Biochemist: The target is a HIRAN domain-containing protein from Mobiluncus: MGFKEFAEKAAKTSLDLSIKAGKAGFQAVKDHRARTQGYNIEVETDGFNIAGATFHQSALRKFAKWWGVTRDGSHVSVQVALQPDKGNKADKDAIAVISPKTSELLGYVPRDVTPKIWAIAPKTGRGKTWQIVAPAEMFWWENKQIYLIRIYA

The starting minibinder is: MDRALLIEAYGINLEELKERLREQGASEEEVEEAERAFRRFRRLVLREIKRRGKARLYVVPIEEGEPPDPEEVMRLAARAWLRV

All structures here are computed, and each mutation's effect is inferred from a predicted interface rather than measured.

What does Glu16Arg + Ala37Tyr + Arg83Gln do to the binder? The original residues only graze target Trp66, Ala10 and Asn40, respectively.

Structural biologist: The mutant is about as likely to bind, by the model, so the starting design remains the parent sequence. Arg16 sits near the similarly charged target Lys101, Tyr37 still grazes Ala10, and Gln83 finds no steady partner. These peripheral side chains probably contribute little.

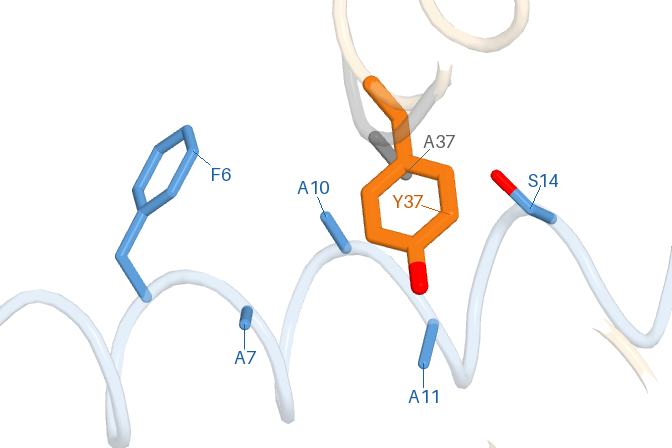
Ala37Tyr near target Ala10 and Ser14, with the old side chain gray, the new one orange and target residues blue. Only one of the repeated predictions is pictured each time, with dashes for its possible hydrogen bonds; the discussion ignores those that don't recur across predictions.

Biochemist: And Glu33Gln + Tyr58Lys + Ala78Asn? Tyr58, on the binder's strand, lies against target Gly38 and Tyr39; the others hardly touch anything.

Structural biologist: Predicted binding is essentially unchanged. The binder shifts, Gln33 meets target Leu17, and Asn78 has no lasting contact. Lys58 keeps the backbone hydrogen bond to target Val133, which may matter more than the ring.

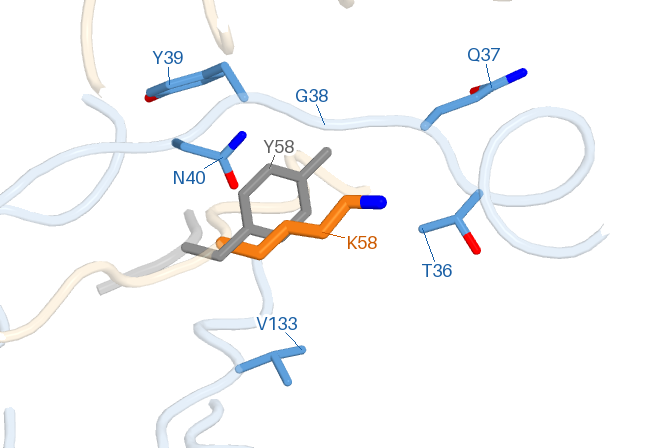
Tyr58Lys beside target Thr36, Gly38, Tyr39 and Val133.

Biochemist: What about Leu5Tyr + Ile62Thr + Ala77Met? Leu5 contacts target Phe26, Ile62 contacts Thr129 and Trp130, and Ala77 contacts Val133.

Structural biologist: The model makes this mutant less likely to bind. Tyr5 adds hydrogen bonds, but Thr62 retains only its backbone bond and Met77 loses Val133. Lost nonpolar packing may be responsible.

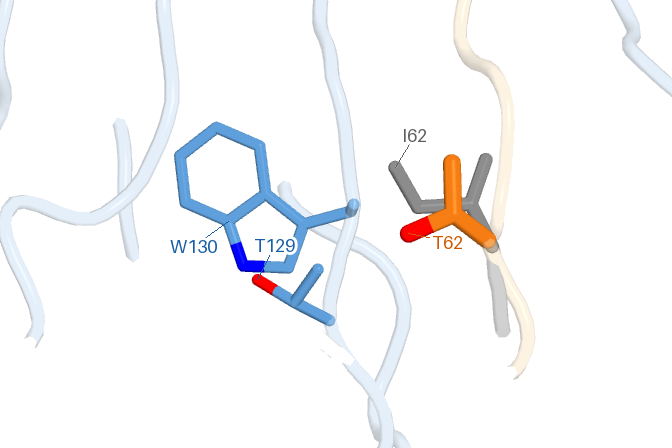
Ile62Thr beside target Thr129 and Trp130.

Biochemist: Leu5Arg + Glu8Phe + Phe41Leu? Leu5 and Glu8 rest on target Phe26, and Phe41 on Ala7.

Structural biologist: The predicted chance of binding hardly moves. Arg5 reaches target Leu15 and Phe8 reaches Gly22, while Leu41 loses contact. Packing against these target helices seems adaptable.

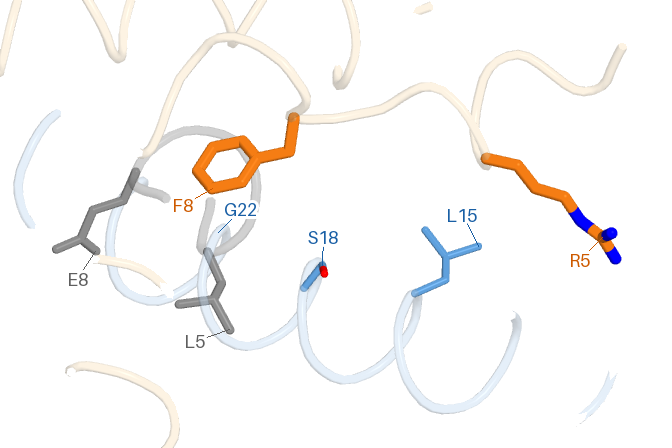
Leu5Arg + Glu8Phe near target Leu15, Ser18 and Gly22, with the old binder overlaid on the new pose.

Biochemist: Arg42Gln alone? This arginine, in the binder's third helix, leans on target Trp67 and Ser77.

Structural biologist: This mutant is more likely to bind, by the model, and becomes the parent sequence. Gln42 hydrogen-bonds to Ser77's backbone, and the binder shifts, bringing its Tyr10 and Arg39 to target Trp67. The shorter amide may suit this particular arrangement.

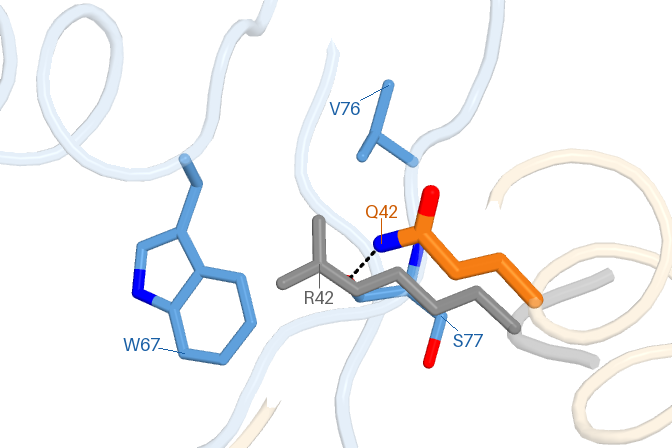
Arg42Gln beside target Trp67, Val76 and Ser77.

Biochemist: Then Glu8Tyr + Glu30Asp + Glu72Arg? Glu8 and Glu30 now lack steady contacts, and Glu72 skims target His32, Arg33 and Arg35.

Structural biologist: Binding becomes less likely in the model. Asp30 stays free, and Arg72 hydrogen-bonds to His32. Tyr8 takes over target Trp67 and Gln79 from binder Tyr10. That displacement, or a positive charge near target arginines, could be the cost.

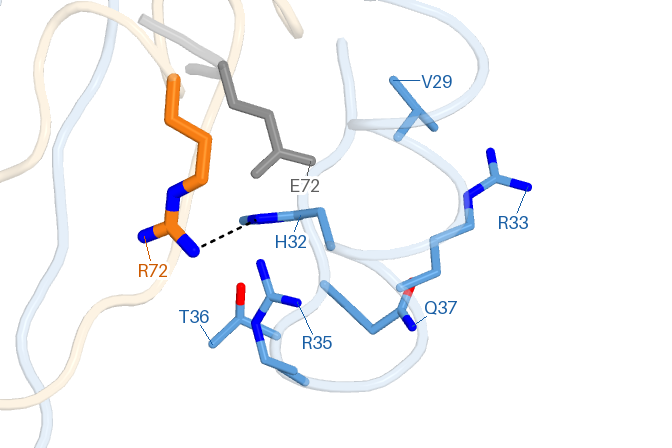
Glu72Arg near target His32, Arg33 and Arg35.

Biochemist: How about Leu5Val + Tyr10Glu + Lys54Gly? Leu5 is barely engaged, Tyr10 contacts target Trp67 and Gln79, and Lys54 lies along Glu42 and Glu44.

Structural biologist: That is far less likely to bind, by the model. Val5 and Glu10 hold no contacts, and Gly54 only brushes the target. Removing both an aromatic contact and a lysine beside acidic residues plausibly hurts, and glycine may loosen the strand.

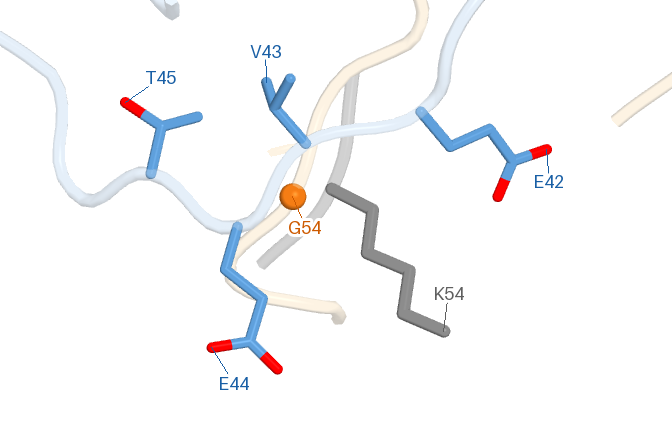
Lys54Gly beside target Glu42, Val43 and Glu44.

Biochemist: Leu57Ile? This strand leucine pairs its backbone with target Ile41 and nestles among Ile41, Val43, Ile132, Ala134 and Ala153.

Structural biologist: The model rates binding less likely. Ile57 keeps all those partners, so its contacts don't explain the drop. Branching next to the backbone may fit this hydrophobic patch awkwardly.

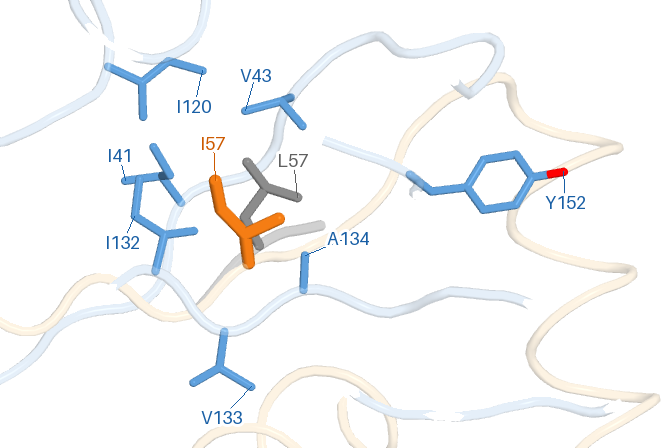
Leu57Ile among target Ile41, Val43, Ile132 and Ala134.

Biochemist: Leu46His + Lys54Trp + Arg56Lys? Leu46 touches target Ser77 and Glu137. Lys54 and Arg56 both meet Glu42, the arginine through a salt bridge.

Structural biologist: The predicted likelihood of binding falls sharply. His46 gains hydrogen bonds to target Ser77 and Ala136, but binder positions 52 and 56 both lose their salt bridges to Glu42. Weaker charge pairing, or burying a polar histidine, may explain it.

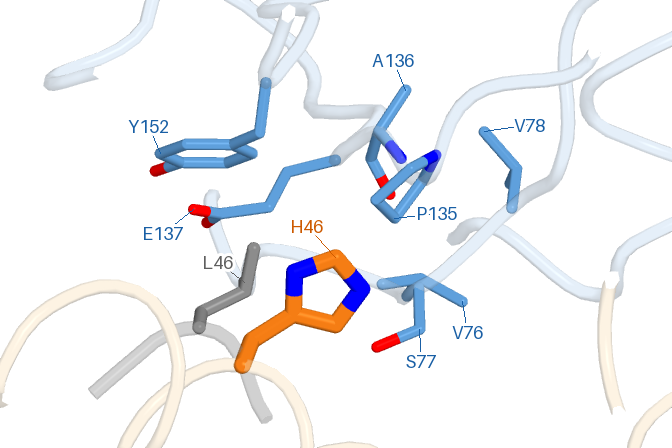
Leu46His near target Ser77, Ala136, Glu137 and Tyr152.

Biochemist: Gln24Trp + Tyr58Leu + Val73Trp? Gln24 grazes target Ala21, Tyr58 hydrogen-bonds to Gly38, and Val73 sits on Val133.

Structural biologist: By the model, this mutant is much less likely to bind. Trp24 settles on Ala21, Leu58 loses the Gly38 bond, and Trp73 trades Val133 for target Thr36 as the binder shifts. Since lysine was tolerated at 58, I suspect tryptophan's bulk, though nothing isolates it.

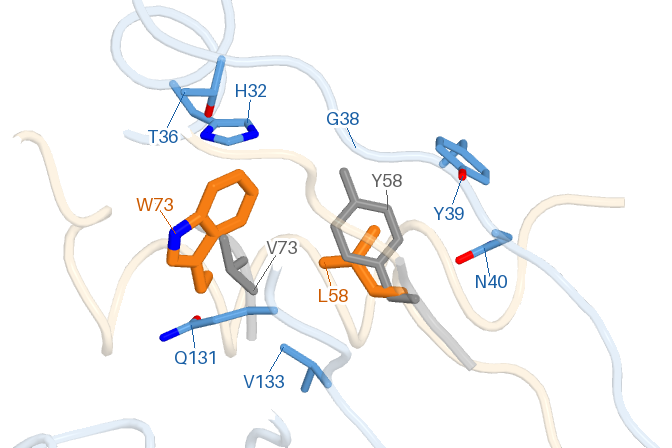
Tyr58Leu + Val73Trp near target Thr36, Gly38 and Val133.

Biochemist: What of Trp81Met? This tryptophan, in the binder's fourth helix, covers target Gln79 and Pro135.

Structural biologist: It makes binding less likely, by the model. Met81 reaches the same partners, but a flexible chain may cover proline less well than a flat ring.

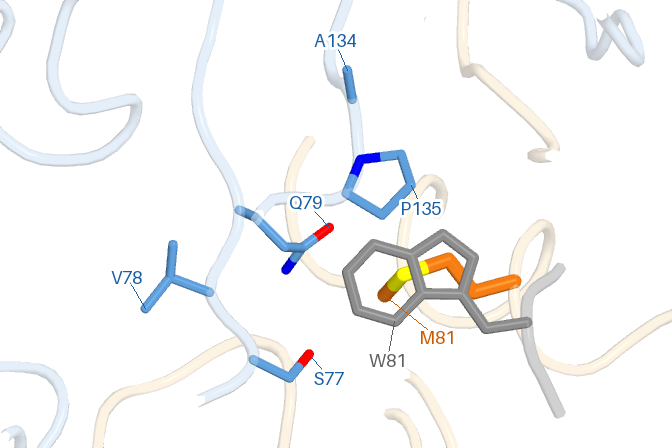
Trp81Met beside target Gln79 and Pro135.

Biochemist: Leu21Val + Gln24Glu + Leu57Ile? The first two brush target Ala21, while Leu57 occupies the patch around Ile41.

Structural biologist: This one is predicted less likely to bind. Val21 loses touch, Glu24 skims target Leu17, and Ile57 keeps its partners. Leu57Ile was unfavorable alone and could account for the result.

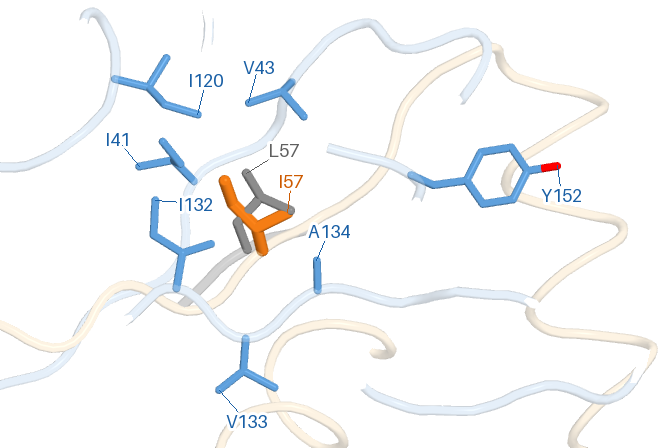
Leu57Ile among target Ile41, Val43, Ile132 and Ala134.

Biochemist: And Leu21Phe, where the binder's second helix just reaches target Ala21?

Structural biologist: The modelled chance of binding drops. Phe21 packs against target Leu17, and the contacts offer no clear reason for the decline.

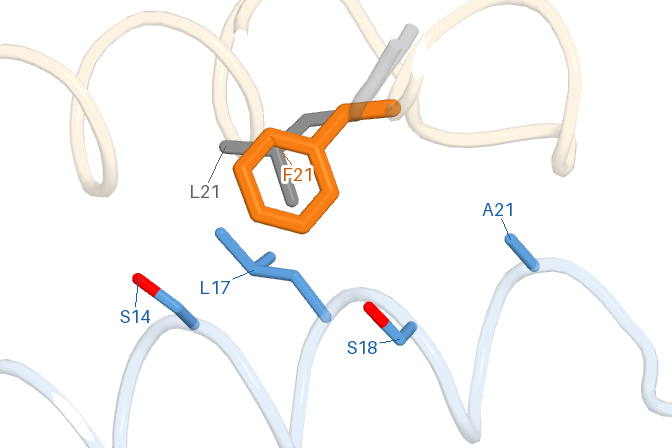
Leu21Phe near target Leu17, Ser18 and Ala21.

Biochemist: Ala78Gln? This alanine scarcely touches target Gln79.

Structural biologist: The mutant is less likely to bind, by the model. Gln78 finds no partner, and the binder moves, its Tyr10 leaving target Trp67. The effect is probably indirect, since asparagine here was tolerated in an earlier combination.

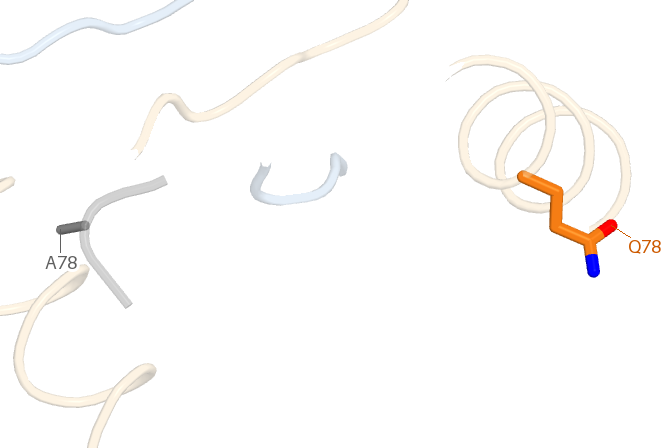
Ala78Gln, with the old binder overlaid on the new pose and no target residue close enough to draw.

Biochemist: Arg52Leu + Glu63Ser + Pro68Ile? Arg52 forms a salt bridge with target Glu42, Glu63 forms one with Lys128, and Pro68 grazes Gln131.

Structural biologist: Binding looks less likely to the model. Leu52 turns to target Phe3, Ser63 barely reaches Lys128, and Ile68 changes little. Binder Lys54 takes over the Glu42 bridge, so the lost Lys128 pairing may matter more.

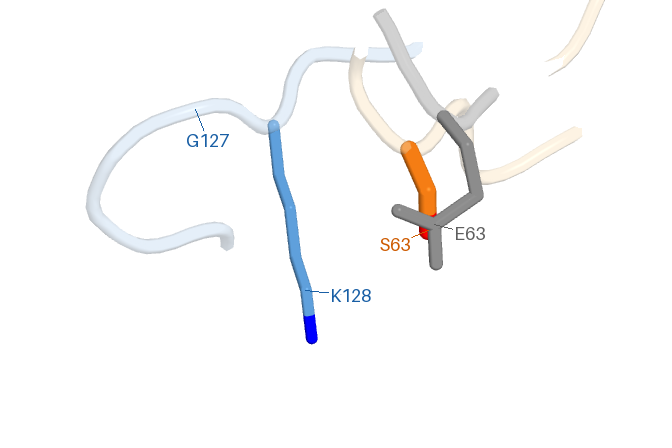
Glu63Ser beside target Gly127 and Lys128.

Biochemist: Gln42Arg + Leu57Ala + Trp81Phe? Gln42 hydrogen-bonds to target Ser77, Leu57 fills the Ile41 patch, and Trp81 covers Gln79 and Pro135.

Structural biologist: The model finds this mutant more likely to bind, and it becomes the parent sequence. Arg42 now hydrogen-bonds to the backbones of target Trp66 and Trp67. Ala57 keeps its strand pairing and touches Ile41 and Ala134, while Phe81 retains both partners. The two smaller side chains may let the binder settle where arginine fits well.

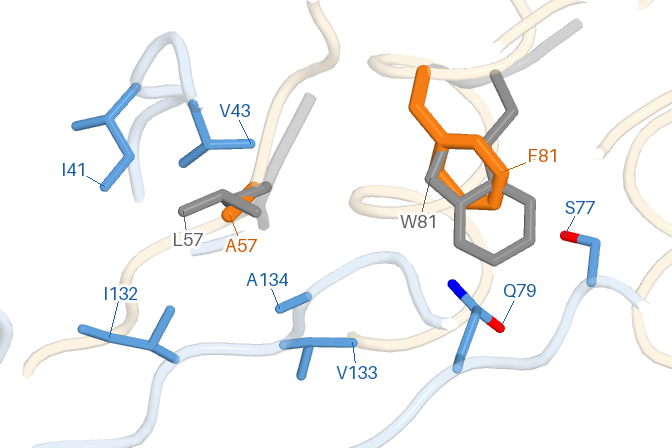
Leu57Ala + Trp81Phe near target Ile41, Gln79 and Ala134.

Biochemist: Which design comes out best overall?

Structural biologist: That one: MDRALLIEAYGINLEELKERLREQGASEEEVEEAERAFRRFRRLVLREIKRRGKARAYVVPIEEGEPPDPEEVMRLAARAFLRV

With Arg42 restored, it differs from the start only by Leu57Ala + Trp81Phe. It is far more likely to bind than the start, by the model, although neither mutation was assessed alone.

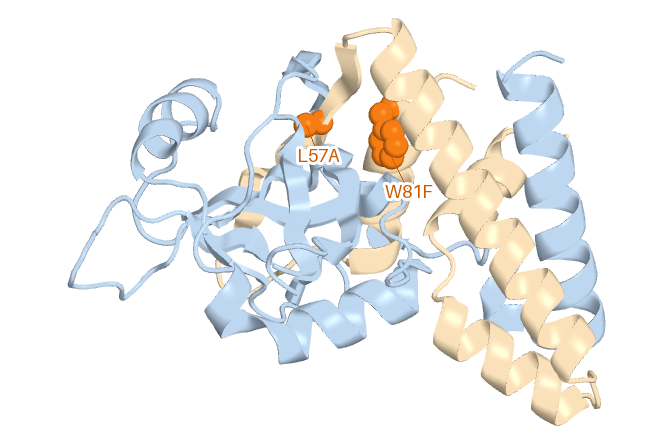
The final complex, with the target pale blue, the binder pale orange and side chains differing from the start as orange spheres.

Biochemist: So what does this target want?

Structural biologist: The predictions favor a binder strand, residues 55 to 63, whose backbone pairs with the target stretches Tyr39 to Val43 and Thr129 to Val133. Along it, they favor alanine at 57, nonpolar Val59 and Ile62, basic residues at 54 and 56 near target Glu42, and Glu63 facing target Lys128.

On the binder's helices, they favor Tyr10 against target Trp67 and Gln79, a hydrogen-bond donor at 42, nonpolar Leu46, compact residues at 73 and 77 over target Val133, and an aromatic ring at 81 over target Pro135.

They argue against isoleucine at 57, methionine at 81, phenylalanine at 21 and glutamine at 78. Evidence from combined mutations is less certain, but also discourages removing Tyr10 or Lys54 and adding bulk at 73.